# Recognizing a Charged Sheet: A Nanobody Against a Thioesterase Domain

An exposed β-sheet poses an awkward chemical problem. Its small nonpolar patches lie among charged side chains that are comfortable in water, and a binder must compensate for the water it displaces. The target here, a thioesterase domain-containing protein, presented such a surface, bordered by an acidic loop.

Target sequence: MSTLAIESEFCLDQGFELVDHGEGWTTLACYVRARHANRHGNAHGGLLAALLDTSMGMAVRTSGRVDNLGTASLTVNYLKPARGRIAVHARVRRCGRTLAFCEAEARNGDDDVVATASAVFAVAPGAV

Starting nanobody: EVQLVESGGGLVQAGGSLRLSCVASGITIKGDIMAWYRQPPGNERDWVATIHSKYANYADSVKGRFTVSRDNAKNTLYLQMNSLEPEDTATYYCWDSNYKIWGQGTLVTVSS

A model of the two together, with the target as the first chain:
């Protein structure tokens, strides 16, 4: 498995951190800063969506057999306001020749689920 | 004062079991992504297991034999090690990703 790293300038600018990964899963984190939040300190839904999407998309890249061509669909359920350090666990549920199906949960420092997500990624068999 | 202190290591015969503990002080570990690593004598530190909330992941070499868990009330991370093999001999370290800190390690020796 090649070294997995966050390469997107957008993701790096938001402070996304790849904390750990293995075959078919990732954990990422982000600390919600004032620039990410409304006047009450709660994360913008778009920040959480980007973190969840990145986490699942990177999990596809750990499956070892495919290139990730991009997100085909992303569904996010926002369950609680998000503040502080937000951690995401993402996993691949199924990876076929053309589509990968993923799930993820975002949690705050109190271990409360703040958002859940599912996604479908377009994929192609990895280069030989 | 933030620290992680491992314990529970020792000498055990092959096929035996041990439970390692990692007690955190100065922080609350609930919600943190935490991991166990091990360093065999003369070798690099290897990943063993990672826990985030209810999600646990394991290195292939320990799957089915080791279980990571957390007791939030005791602020303690555990590693239950069953069916131990001589290749499991190592110093075991716990790690907290939120604070980026390591414990001091606890030595496990598995004899034939």

All structures were predicted, and all binding outcomes were computed from them rather than measured. Numbering runs sequentially along each chain and follows no antibody convention.

At the start, the binder's CDR2 lay across the strands bearing target A87, H89 and R107. CDR1 reached the target loop at D110 and D111, while CDR3 met target E17 and R85. Each step altered the incumbent, the best design so far, and changes were carried forward only if they improved on it.

## CDR2 against the strands

Carrying H52F, the binder formed a stronger predicted interaction with the target than the starting design did. Histidine had rested against target A87 and V88; phenylalanine kept those contacts and also reached H89 and R107. A slightly larger ring with no polar atoms to desolvate probably suited this patch better. H52F was retained.

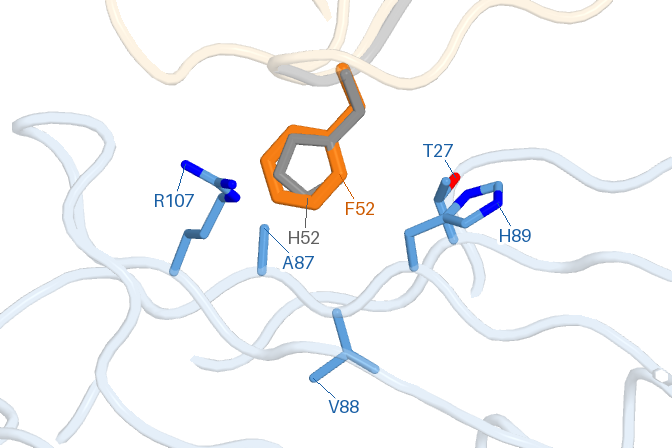
H52F is shown with the old side chain in gray, the new one in orange, and target T27, A87, V88, H89 and R107 in blue. Only one of the repeated predictions is pictured each time, with dashes for its possible hydrogen bonds; the text counts only contacts that most of the models share.

F52L with Y55N was predicted to render the binder far less potent than the incumbent. Binder F52 had covered the patch around target A87, while Y55 had leaned on target H89 and hydrogen-bonded to E105. The variant could not be placed reliably. Loss of aromatic surface was a plausible cause, though neither change could be blamed alone.

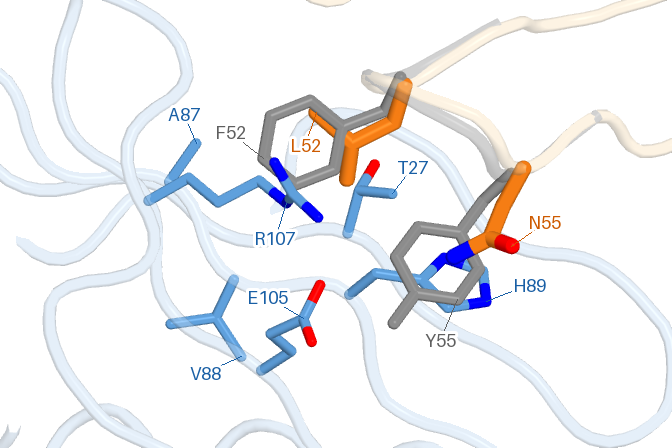
F52L and Y55N are laid onto the earlier pose beside target A87, H89, E105 and R107.

## CDR3 and target R85

Once S97T and N98D went ahead, the incumbent was outperformed by a wide margin in predicted binding. Binder N98 had hydrogen-bonded to target R85, and aspartate formed a salt bridge there while preserving the packing. Binder S97 had grazed target V19 and R85, whereas T97 made no consistent contact.

Elsewhere, the binder's G31 backbone gained a hydrogen bond to target R85, and binder N57 replaced T50 in bonding to target D20. Binder F52 reached target T27, while binder I33 lost T27 and A87. Charge pairing was the likeliest benefit, but the changes were never separated. Both were kept.

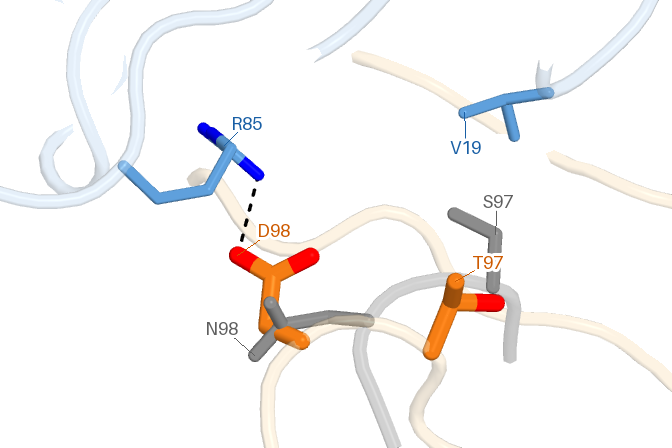
S97T and N98D are shown with target V19 and R85.

## CDR2 and its neighbors in CDR1

In the model, Y55K appeared to leave the binder much worse at binding. Lysine still lay against target H89, as tyrosine had, but the nanobody shifted, separating binder G31 from target R85 and binder K30 from target D111. A flexible cation was apparently a poor substitute for a flat ring.

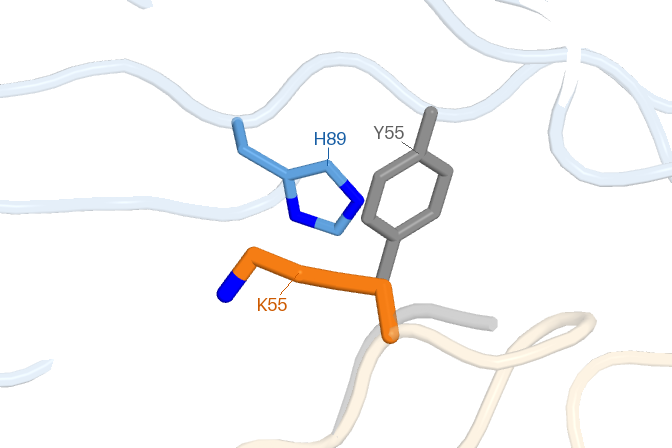
Y55K is shown beside target H89, with the old binder laid onto the new pose.

Carrying F52K, the binder had a far weaker computed interaction than the incumbent. Phenylalanine had contacted target T27, A87, H89 and R107, and no dependable arrangement emerged with lysine. It would presumably have brought a partly buried positive charge close to that arginine.

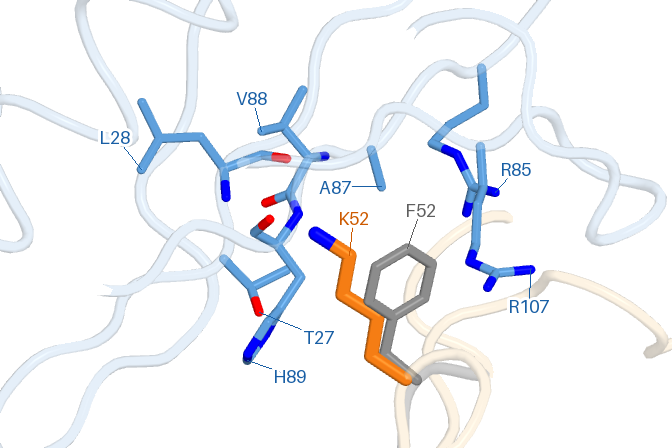
F52K is laid onto the earlier pose among target T27, A87, H89 and R107.

G31N together with F52W rendered the binder much less potent in the prediction. The backbone of binder G31 had hydrogen-bonded to target R85 and G109, and binder F52 had sat on the strands; the variant's contacts were uncertain. Asparagine might have distorted a conformation that glycine adopts easily, or tryptophan might have been too bulky.

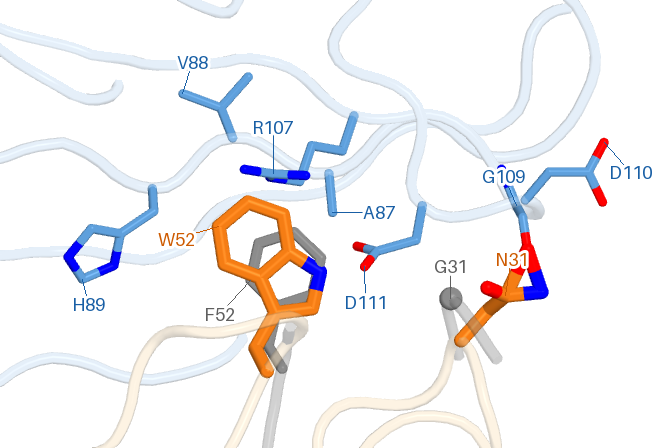
G31N and F52W are shown with target A87, H89, R107 and G109 through D111.

With T50A and S53Y in place, the incumbent remained by far the better predicted binder. Binder T50 had only brushed target D20, whereas S53 had hydrogen-bonded to target R107 and D111. No trustworthy placement resulted. Crowding by tyrosine seemed a reasonable explanation, although a contribution from T50A could not be excluded.

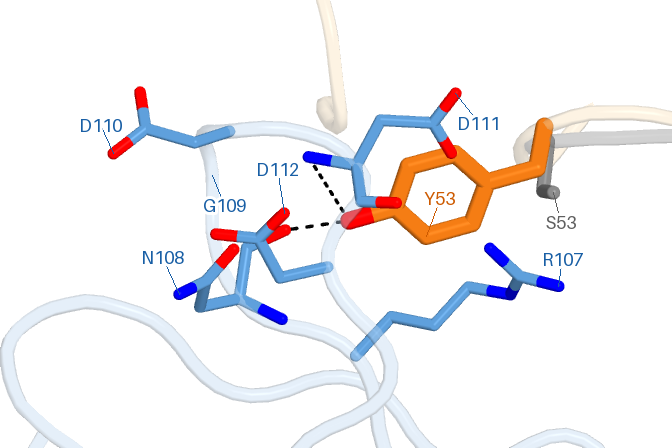
S53Y is shown beside target R107 through D112.

In the model, A56I appeared to leave the binder better at binding the target. Neither alanine nor isoleucine touched the target consistently, so the contacts did not explain the gain. A β-branched residue may have steadied the local strand. A56I joined the incumbent.

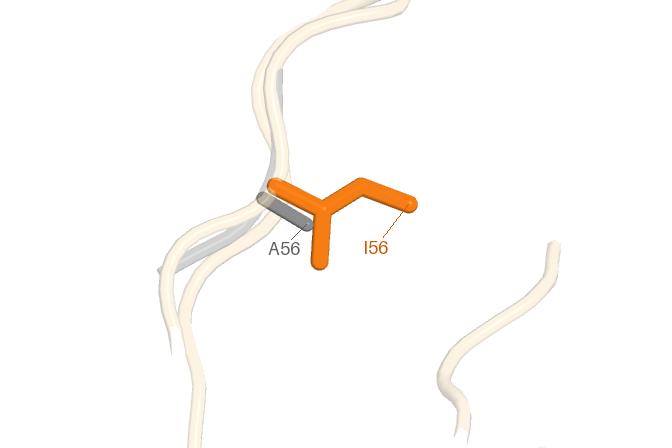
A56I is shown with no target residue close enough to be drawn.

Bearing Y55R, the binder formed a far weaker predicted interaction than this new incumbent. Arginine kept tyrosine's contact with target H89 and added a hydrogen bond to it, but lost the bond to E105 and approached the like-charged R107. The nanobody moved, and its G31 backbone lost hold of target R85 and G109. Repulsion may have compounded the loss of the ring.

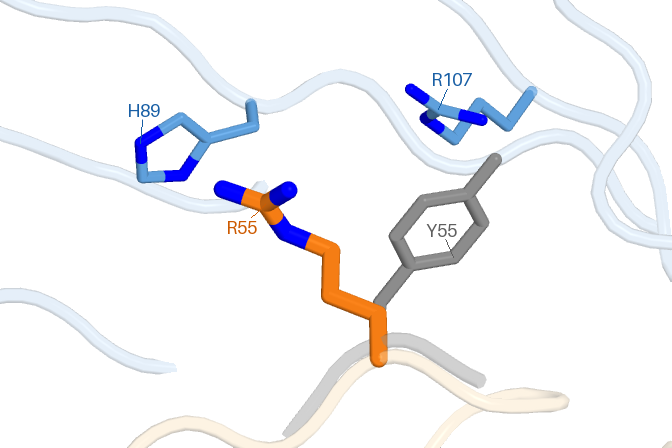
Y55R is shown with target H89 and R107, with the old binder laid onto the new pose.

S53D was expected to render the binder far less potent. Serine's hydroxyl had linked target R107 and D111, and the aspartate variant found no convincing fit. A hydroxyl can both donate and accept hydrogen bonds, whereas a carboxylate only accepts and would probably have repelled D111.

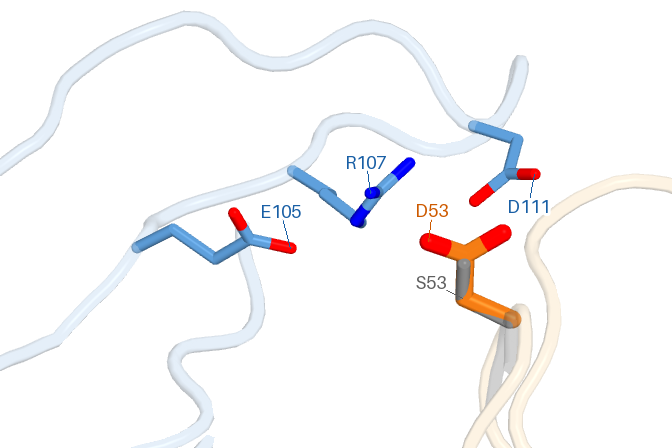
S53D is laid onto the earlier pose near target E105, R107 and D111.

When D32W went ahead, the incumbent stayed much the better binder by computation. Aspartate had skimmed target R85 and G109, and tryptophan skimmed only G109. Binder N57 also lost contact with target D20, which bonded to binder T50 instead. These modest differences did not readily explain so large a decline, though lost attraction to target R85 may have contributed.

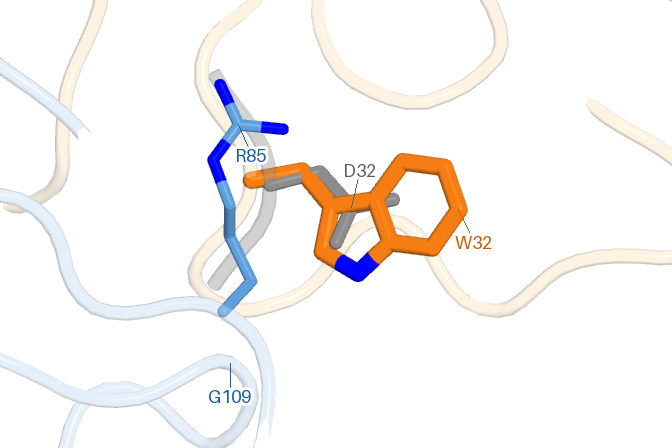
D32W is shown with target R85 and G109.

As modelled, F52E left the binder far worse at binding. The ring's packing against target T27, A87, H89 and R107 gave way to an unresolved interface. Since lysine had also fared badly here, the patch seemed to prefer nonpolar surface to a charge of either sign.

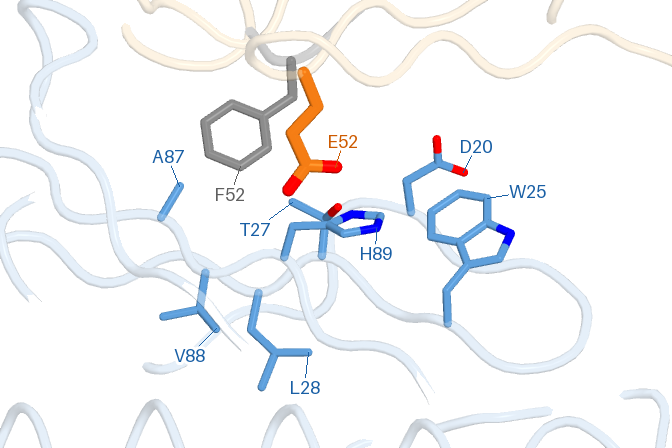
F52E is laid onto the earlier pose near target D20, T27, A87 and H89.

## The edge of the acidic loop

Carrying S53A, the binder made a much weaker predicted interaction than the incumbent. Alanine still touched target R107 but lacked serine's hydrogen bonds to R107 and D111, and the backbone bond between binder G31 and target G109 also disappeared. Because alanine removed only the hydroxyl, this step pointed to that group's importance.

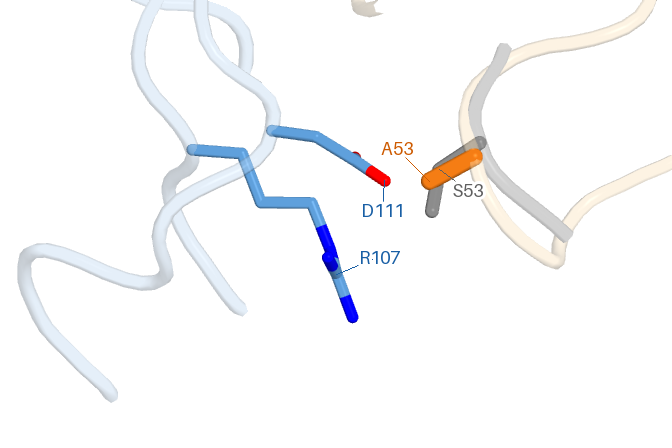
S53A is shown with target R107 and D111.

S53T was computed to make the binder far less potent. Threonine retained a hydroxyl, yet no reliable structure showed it taking over serine's bonds to target R107 and D111. Its extra methyl group may have crowded the site or turned the hydroxyl away, suggesting that size mattered alongside chemistry.

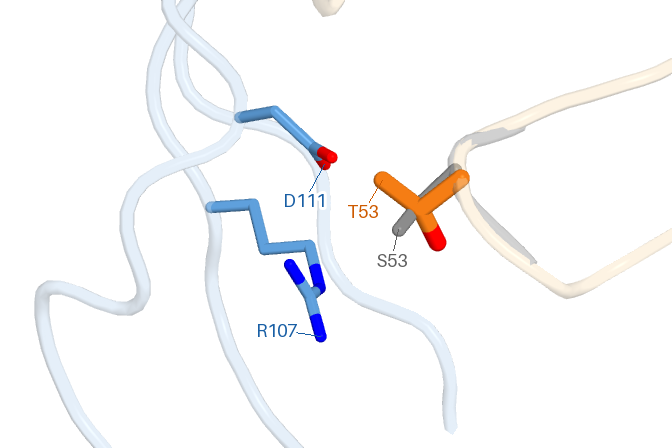
S53T is laid onto the earlier pose beside target R107 and D111.

## The flanks of the interface

With G31L and Y55N introduced, the incumbent was still predicted to bind far better. Binder G31 had bonded through its backbone to target R85 and G109, and binder Y55 had engaged target H89 and E105. The variant's position was uncertain. Either added bulk at the glycine or removal of the ring could have been responsible.

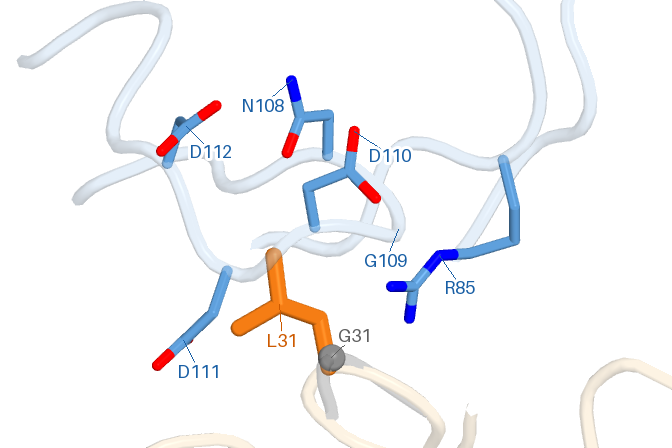
G31L is laid onto the earlier pose near target R85 and N108 through D112.

In the model, Y55D appeared to leave binding much poorer. Tyrosine had lain against target H89 and bonded to E105, while the aspartate variant had no well-defined placement. A short carboxylate probably offered too little packing surface and may have repelled the glutamate.

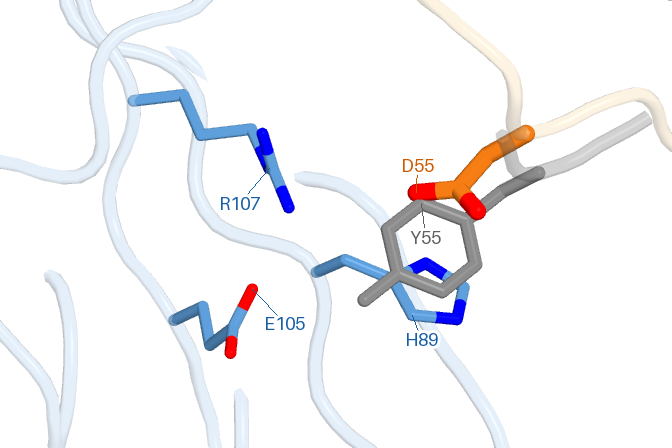
Y55D is shown with target H89, E105 and R107.

Carrying Y55K, now alongside A56I, the binder formed a far weaker predicted interaction than the incumbent. Lysine preserved contact with target H89 but not the bond to E105. The nanobody shifted again, and its G31 lost the bonds to target R85 and G109. Tyrosine thus seemed to help orient the whole interface.

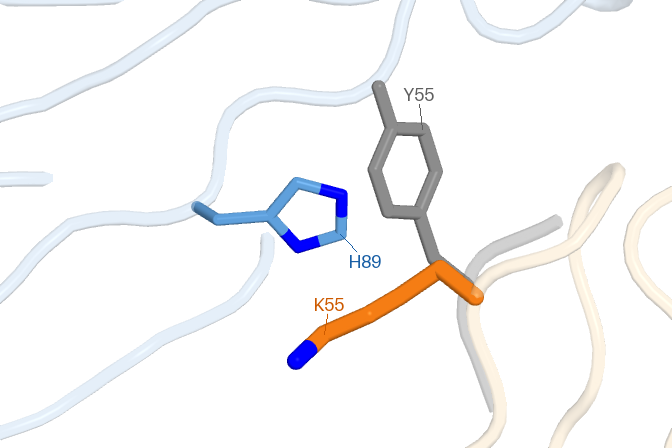
Y55K appears beside target H89, with the old binder laid onto the new pose.

K30L with D98G was predicted to render the binder much less potent. Leucine lay against target D110 and D111 as lysine had, but without a complementary charge. Glycine gave up the salt bridge to target R85 and scarcely reached it, and binder G31 lost its bond to the same arginine. Both changes removed plausible attractions, so their shares remained unknown.

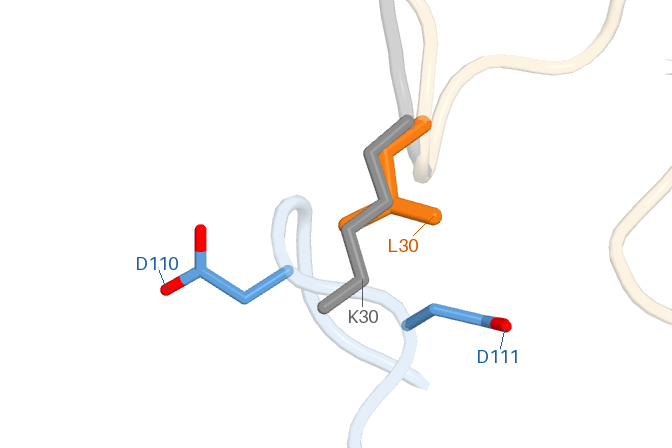
K30L is shown with target D110 and D111.

## The interface as a whole

The best design combined H52F, A56I, S97T and N98D. It was predicted to bind far better than the starting nanobody, through a confidently modelled interface.

Final sequence: EVQLVESGGGLVQAGGSLRLSCVASGITIKGDIMAWYRQPPGNERDWVATIFSKYINYADSVKGRFTVSRDNAKNTLYLQMNSLEPEDTATYYCWDTDYKIWGQGTLVTVSS

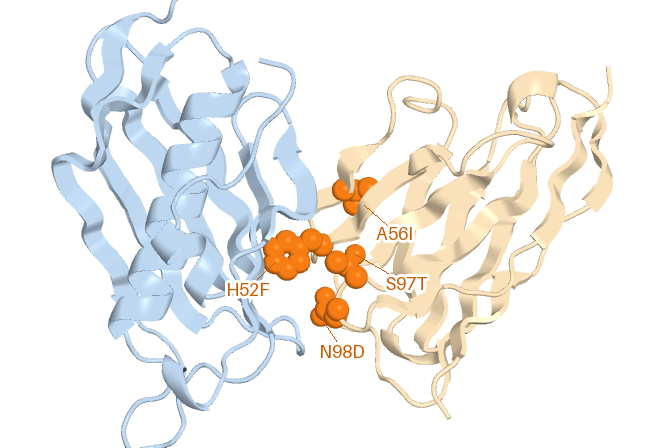
The final complex is shown with the target in pale blue, the binder in pale orange, and side chains that differ from the start as orange spheres.

The predictions favored a CDR2 built around F52, S53 and Y55. Position 52 called for a nonpolar ring over target T27, A87, H89 and R107. Position 53 called for a small, unbranched hydroxyl side chain between target R107 and D111, and position 55 for a phenol against target H89 and E105. Isoleucine was preferred to alanine at binder position 56, for no evident contact reason.

Around this center, the favored design matched charges: binder D98 with target R85, binder K100 with target E17, and binder K30 beside the acidic loop. Binder G31 supplied backbone hydrogen bonds. None of these positions was changed alone, so their individual importance was less certain.

The predictions argued against charges of either sign at binder positions 52 and 55, against enlarging S53 or removing its hydroxyl, and against replacing D32 with tryptophan.